# Editing a minibinder against a sigma-70 region 4 protein

The starting design is a helical minibinder of 82 residues that rests its second and fourth helices against the target, an RNA polymerase sigma-70 region 4 domain-containing protein from Prevotellaceae. All structures and binding effects here are predicted by computation, not measured at the bench.

Target: MPTDNLTKELHSYLVRIGINPTSVTPQMEHYLEHLLYLLPPEEEEAVTHYYGLFGCERKSLQEIAKELKMSQEDAMARIDQCVRKLAVTPEWQMLKQTIEK

Starting design: MSAAEAREARRERRGRKPVSDEELNLMIEMYRLLRRAANGDPEAAAELERMIERLARRPGNSPFFERVLRYIRMMLRRILSQ

The predicted pose of the binder on its target:
Amino acid sequence: MPTDNLTKELHSYLVRIGINPTSVTPQMEHYLEHLLYLLPPEEEEAVTHYYGLFGCERKSLQEIAKELKMSQEDAMARIDQCVRKLAVTPEWQMLKQTIEK
Amino acid sequence: MSAAEAREARRERRGRKPVSDEELNLMIEMYRLLRRAANGDPEAAAELERMIERLARRPGNSPFFERVLRYIRMMLRRILSQ
């Protein structure tokens, strides 16, 4: 979905940890929680449930769109924008260096 | 429209200005140049430096954009001092 390598890196990581939550240490989970807190609360919640983070069950795009009171297309675009915003933060840039090791 | 009213309208928009798609695209490009500079590409470093200087002078940057710009400038300085 994302077209640039920077955003793709974060997207792929979020997908991976949502599929396998045991792959994330408690320290990494705290850093991720801090990262998502940079988003407005509605966006933080949408991203959390879209990827299934922090022990939350994944929600369908349809359910997220209903909660945000927008179309599925707009909800997906909003989530994509959120990931792009997080990908350019210094917080993510520093965090990903620790992951790559 | 009075000057005070125009100033208030601008303040309201600026007080919670979200980052734009254009700003996001610029930041993504700056990180691409930063990676090339870190790999020893002096043209990428020079272009990034010019880009940072130009964008820092631009009015209306979101606070989010300003923070990322400062971070990228710091990282470029570290690369160039090695």

On binder helix 2, Asp21 forms a salt bridge with target Arg84, and Asn25 hydrogen-bonds to the same arginine. Leu24 lies against target Arg84 and Lys85, Met27 against target Val88, and Ile28 against target Asp4. Binder Tyr31 touches target Leu6, Val88 and Gln93 and hydrogen-bonds to the Val88 backbone, while Arg35 pairs with target Glu9.

On binder helix 4, Phe64 covers target Lys85, Val88 and Thr89, Arg67 pairs with target Glu91, and Tyr71 rests on target Pro90 and Gln93. Every edit is to the binder, and each mutant is built from and compared with the baseline, the best design so far.

Mutant 1. Ile28Met with Arg67Gln scores far below the starting design. No reliable complex emerges, so only the old contacts can guide us. Glutamine cannot keep the salt bridge to target Glu91, and methionine puts a more flexible chain beside target Asp4. Either could be responsible.

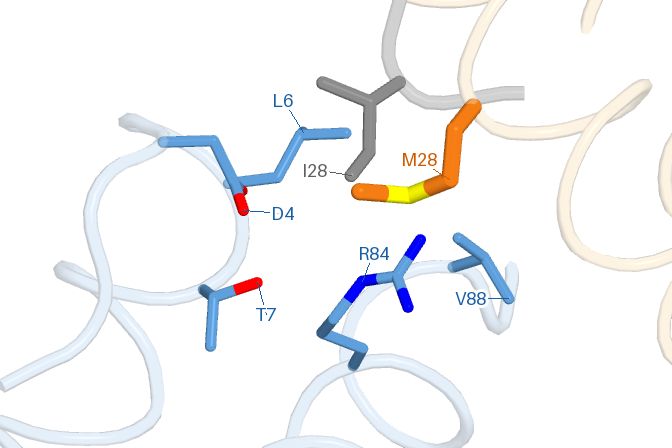
Ile28Met near target Asp4, Leu6 and Val88, with the old side chain in gray, the new one in orange and target residues in blue. In every panel, a dashed line is a polar contact in that particular model; the text follows the consensus of the predictions, so the two can differ.

Mutant 2. Asn25Asp with Tyr71Phe ranks better, and both edits enter the baseline. The hydrogen bond to target Arg84 becomes a salt bridge, with little change in side-chain shape. Phe71 keeps target Pro90 and Gln93 and adds Met94, a natural neighbor for a ring without a hydroxyl. Binder Arg67 also settles against target Pro90. Both edits make chemical sense, but their contributions cannot be separated here.

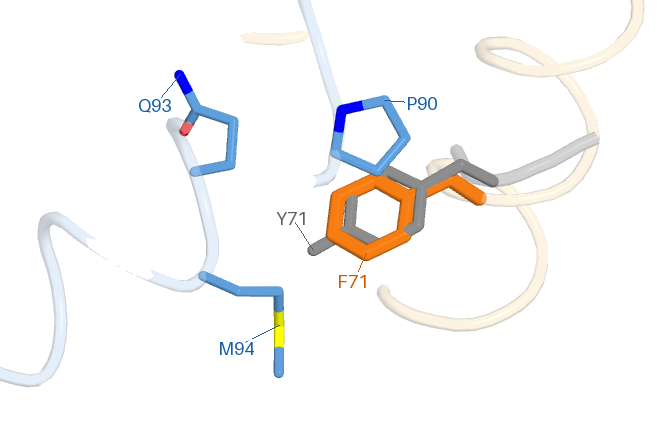
Tyr71Phe beside target Pro90, Gln93 and Met94.

Mutant 3. Ala3Phe with Tyr31Ile comes out behind in the prediction. Position 3, on binder helix 1, has no lasting contact before or after. Ile31 still touches target Leu6, Val88 and Gln93 but cannot hydrogen-bond to the Val88 backbone. That loss is the likely cost, even though binder Arg35 gains a hydrogen bond to target Gln93.

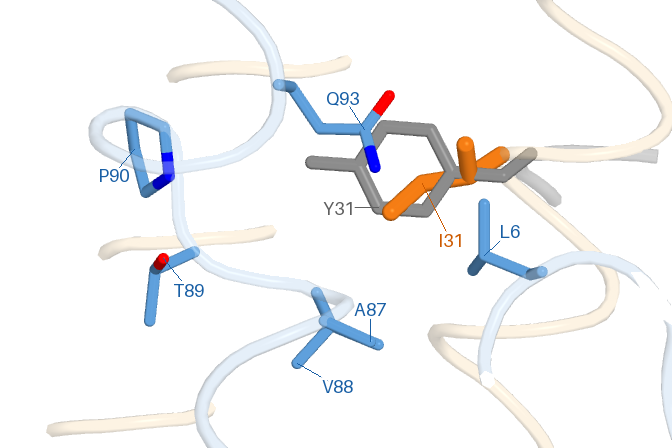
Tyr31Ile among target Leu6, Val88 and Gln93.

Mutant 4. Glu8Lys with Ile28Arg ranks far worse, and the binder cannot be placed with confidence. Glu8 has no regular partner on the target, so suspicion falls on position 28. Arginine might pair with target Asp4, but it would also bring a long, positive side chain near target Arg84.

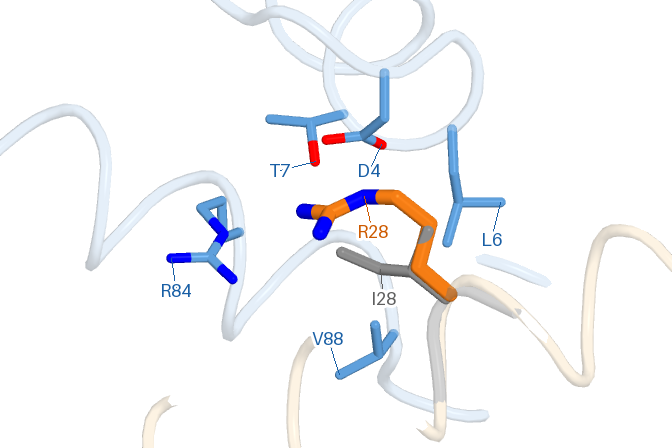
Ile28Arg laid onto the earlier design's pose, near target Asp4 and Arg84.

Mutant 5. Leu24Ile with Arg67Gly scores below the baseline. Ile24 keeps leucine's contacts with target Arg84 and Lys85, whereas Gly67 gives up both target Pro90 and the salt bridge to Glu91. Glycine also tends to destabilize helices, which makes it the more probable cause.

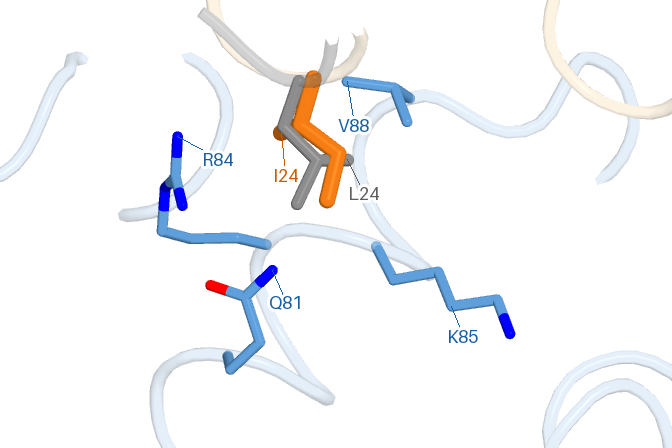
Leu24Ile beside target Gln81, Arg84 and Lys85.

Mutant 6. Arg7Tyr with Phe71Arg comes out far behind, without a dependable binding pose. In the baseline model, binder Arg7 reaches from helix 1 to touch target Tyr37 and pair with Glu44, a salt bridge that tyrosine cannot make. Arg71 would put a charge where the ring covers target Pro90 and Met94, probably a poor match for that nonpolar patch.

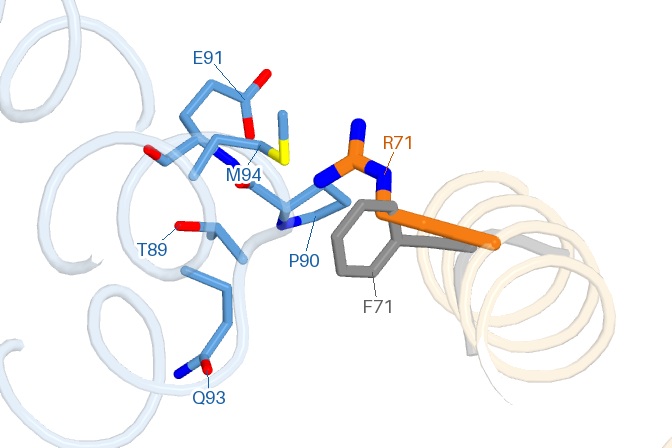
Phe71Arg overlaid on the earlier pose, with target Pro90, Gln93 and Met94.

Mutant 7. Ile28Phe with Phe71Tyr ranks far worse, and its docking is uncertain. Tyr71 simply restores the starting residue, which sat on target Pro90 and Gln93 without reaching Met94. Since that was compatible with a defined complex, I suspect the larger problem is fitting a rigid ring at position 28 beside target Asp4.

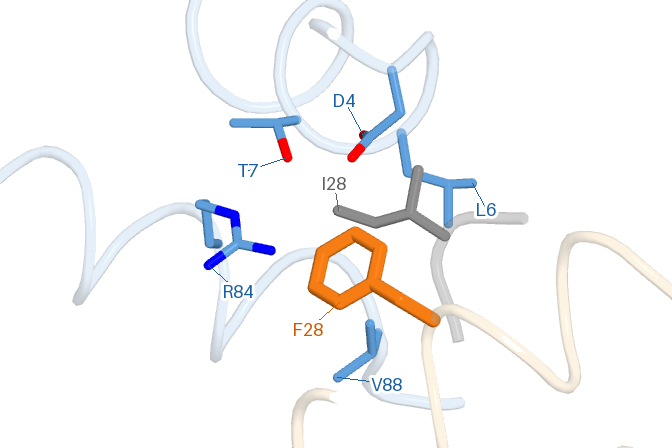
Ile28Phe near target Asp4, Leu6 and Arg84.

Mutant 8. Tyr31Ile with Phe64Arg scores far below the baseline and yields no trustworthy pose. Ile31 still allowed a defined interface in mutant 3, so the further damage plausibly comes from position 64. There a charged chain replaces the ring that covers target Val88 and Thr89.

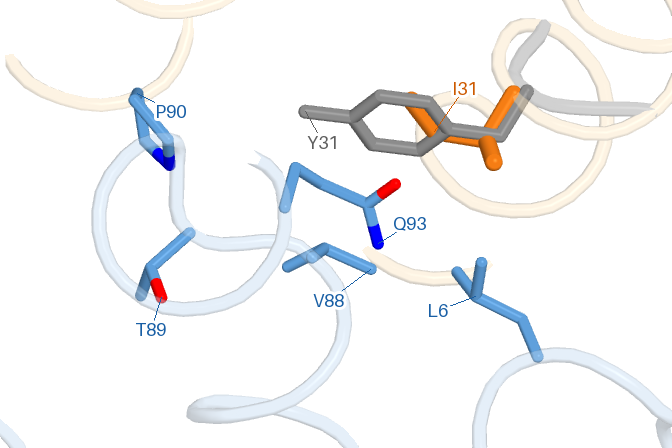
Tyr31Ile placed on the earlier pose, beside target Leu6, Val88 and Gln93.

Mutant 9. With Ile28Lys and Tyr31Ser, the design falls far behind in the prediction. Its position on the target is unresolved. Serine is probably too short to reproduce either tyrosine's packing against target Leu6, Val88 and Gln93 or its backbone hydrogen bond. The effect of lysine beside target Asp4 cannot be read separately.

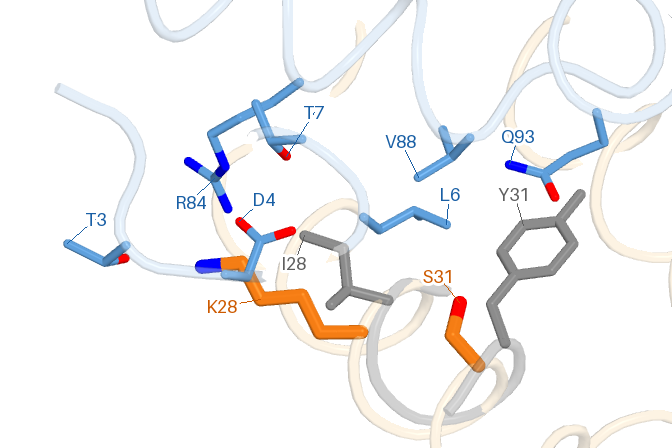
Tyr31Ser and Ile28Lys on the earlier pose, with target Asp4, Leu6, Val88 and Gln93.

Mutant 10. Arg11Asp with Val68Ile ranks far worse. Neither residue at binder position 11 holds a steady contact. Val68 only grazes target Val88 and Pro90, and the larger isoleucine rests against Pro90. These contacts do not explain so large a drop.

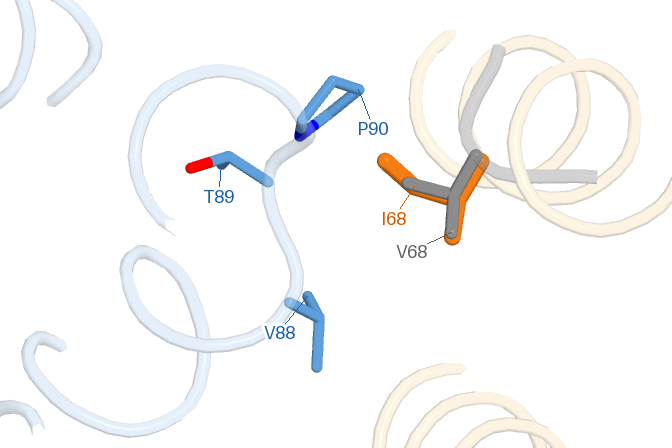
Val68Ile beside target Val88, Thr89 and Pro90.

Mutant 11. Met27Ala with Pro42Arg scores above the baseline, and both edits are carried forward. Ala27 still touches target Val88, and binder Val68 now packs against it too, as though the shorter side chain lets helix 4 close in. Position 42, on binder helix 3, makes no steady target contact, but replacing proline could benefit that helix, so the credit remains open.

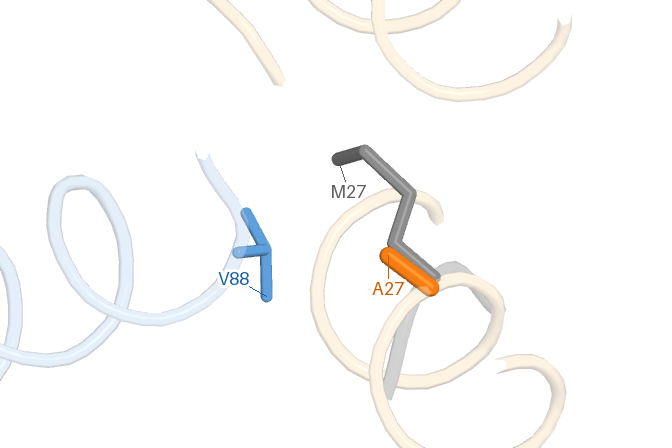
Met27Ala next to target Val88.

Mutant 12. Ile28Tyr with Tyr31Phe comes out far behind the new baseline, with no convincing placement. Phe31 retains the ring but lacks the hydroxyl that presumably bonds to the backbone of target Val88. Tyr28 adds aromatic bulk beside target Asp4, much as in mutant 7. Both may hurt.

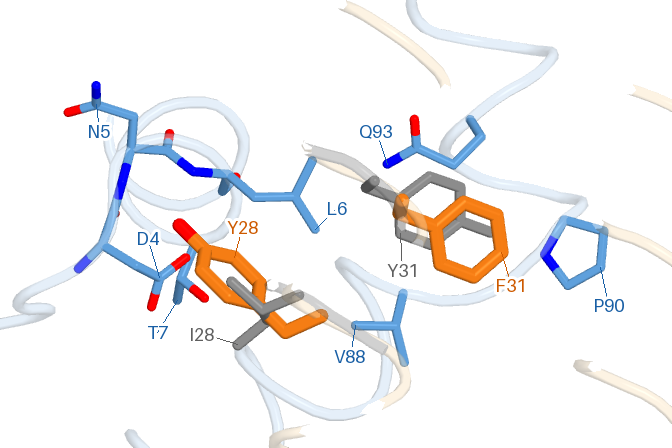
Ile28Tyr and Tyr31Phe overlaid on the earlier pose, near target Asp4, Leu6, Val88 and Gln93.

Mutant 13. Leu24Gln with Tyr31Phe scores far below the baseline, and the complex is poorly defined. The tyrosine hydroxyl is again missing, while a polar amide replaces the leucine lying along target Arg84 and Lys85. Those residues have hydrocarbon stems beneath their charged tips, which may be why leucine suits them.

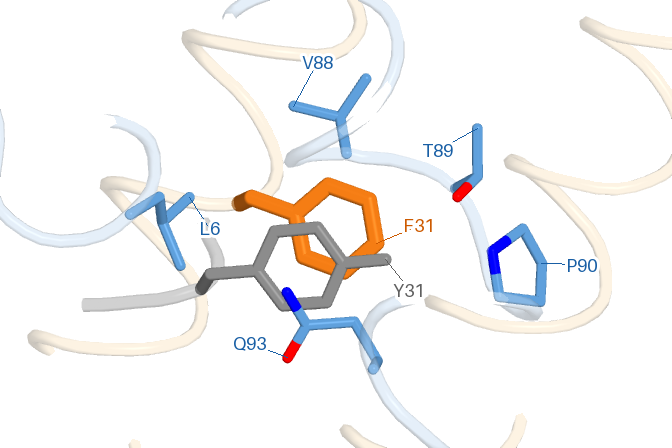
Tyr31Phe among target Leu6, Val88 and Gln93.

Mutant 14. Leu24Glu with Arg67Leu ranks far worse and gives no reliable pose. Glutamate looks attractive beside target Arg84 and Lys85, but it would sacrifice nonpolar packing and crowd more negative charge beside binder Asp21 and Asp25. Leu67, meanwhile, cannot pair with target Glu91.

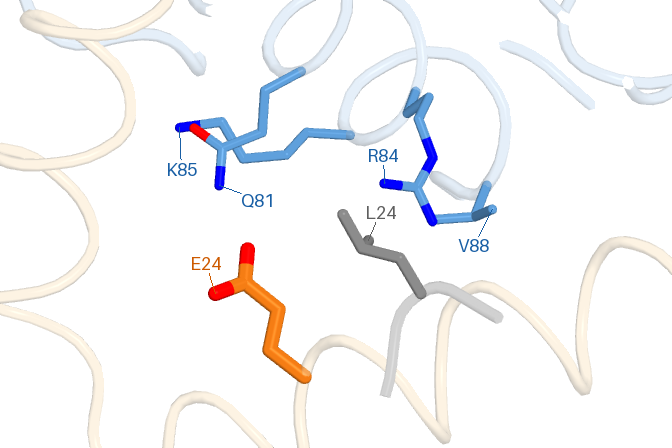
Leu24Glu laid onto the earlier pose, beside target Arg84 and Lys85.

Mutant 15. Ile28Lys with Arg35Ala comes out behind. Lys28 forms a salt bridge with target Asp4 and touches Leu6, but it also sits near the like charge of target Arg84. Ala35 loses the bridge to target Glu9, while removing a positive charge near target Lys96. Each edit is thus a trade, and together the costs apparently outweigh the gains.

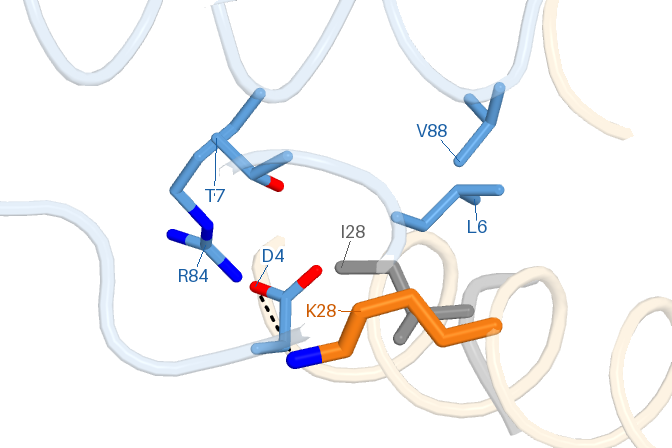
Ile28Lys with target Asp4, Leu6 and Arg84.

Mutant 16. Ala27Leu with Ile28Leu scores far below the baseline. Leu27 keeps the contact with target Val88, and Leu28 adds target Leu6 and Val88 to Asp4, yet binder Val68 loses its hold on Val88. This mirrors mutant 11 and suggests that bulk on this part of helix 2 holds helix 4 away, although neither leucine is tested alone.

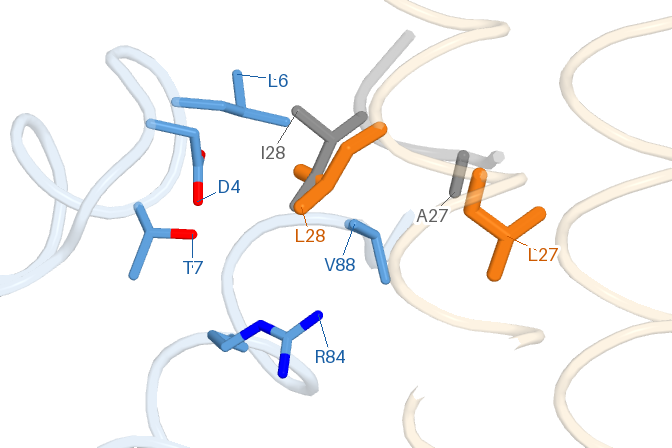
Ile28Leu and Ala27Leu near target Asp4, Leu6 and Val88.

Mutant 17. Combining Leu24Trp and Tyr31Lys puts the design far behind in the prediction. With no secure pose, the reasons are conjecture. Tryptophan may be too large for leucine's place against target Arg84 and Lys85, and lysine offers no flat ring to target Leu6 and Val88.

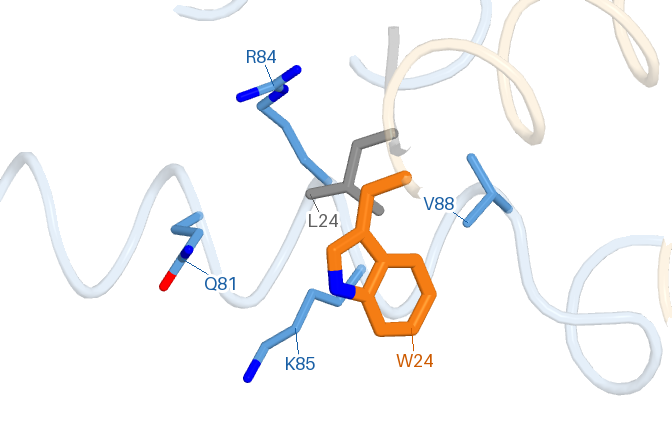
Leu24Trp placed on the earlier pose, with target Gln81, Arg84 and Lys85.

Mutant 18. Ile28Tyr with Phe71Leu ranks far worse, leaving the docking in doubt. An aromatic residue beside target Asp4 again accompanies a large drop, here with binder Tyr31 intact. Leu71 remains nonpolar but may cover target Pro90, Gln93 and Met94 less well than a ring.

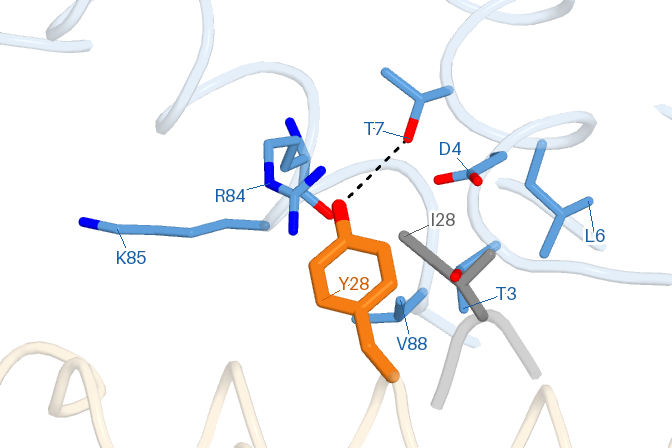
Ile28Tyr near target Asp4, Leu6, Arg84 and Val88.

Mutant 19. Val68Tyr with Phe71Met scores far below the baseline, and no clear binding mode emerges. Tyrosine probably overfills the space where valine meets target Val88. Methionine exchanges the rigid ring over target Pro90, Gln93 and Met94 for a flexible chain, which may add to the cost.

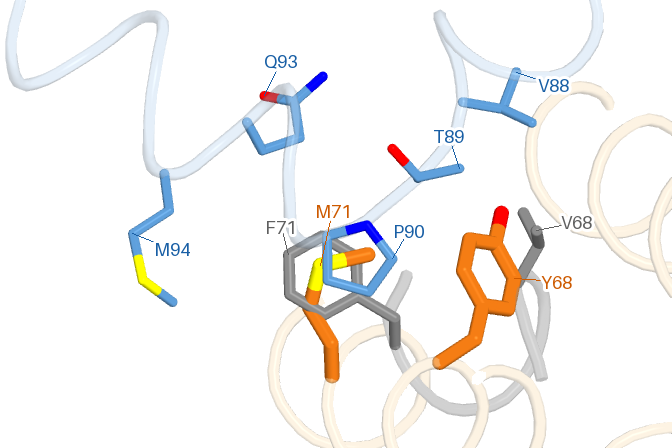
Phe71Met and Val68Tyr on the earlier pose, beside target Val88, Pro90, Gln93 and Met94.

The best design overall is mutant 11, which carries Asn25Asp, Met27Ala, Pro42Arg and Tyr71Phe. It ranks far better than the start, and its interface is predicted with confidence.

Final design: MSAAEAREARRERRGRKPVSDEELDLAIEMYRLLRRAANGDREAAAELERMIERLARRPGNSPFFERVLRFIRMMLRRILSQ

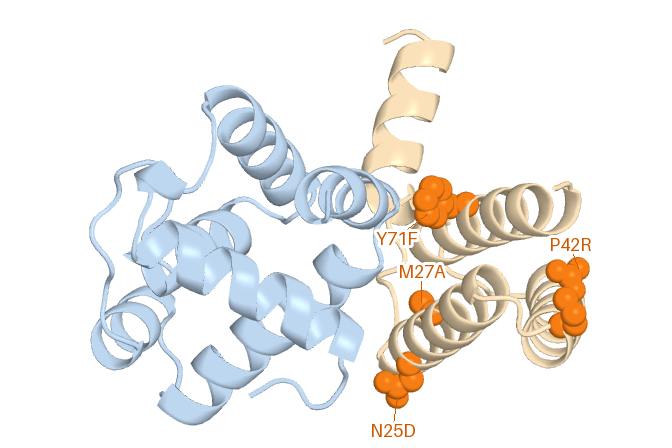
The final complex, with the target in pale blue, the binder in pale orange and side chains that differ from the start as orange spheres.

The predictions favor a binder that fits closely around target Val88 and Pro90 and matches the charges on either side. Because the edits come in pairs, preferences at single positions remain inferences. At the center, the favored binder residues are Tyr31, with both its ring and its hydrogen bond to the target backbone, nonpolar rings at 64 and 71, and small side chains at Ala27 and Val68. Binder Val19 and Leu24 supply nonpolar packing against target Lys85, with Leu24 also covering Arg84. Around them, binder Asp21 and Asp25 pair with target Arg84, binder Arg35 with target Glu9, and binder Arg67 with target Glu91.

The predictions disfavor removing those salt bridges, putting charge in place of the rings or Leu24, and enlarging binder positions 27 or 68. Every mutant that replaces binder Leu24, Ile28 or Tyr31 ranks worse, even when the replacement is conservative or makes additional contacts, so these are best kept as they are.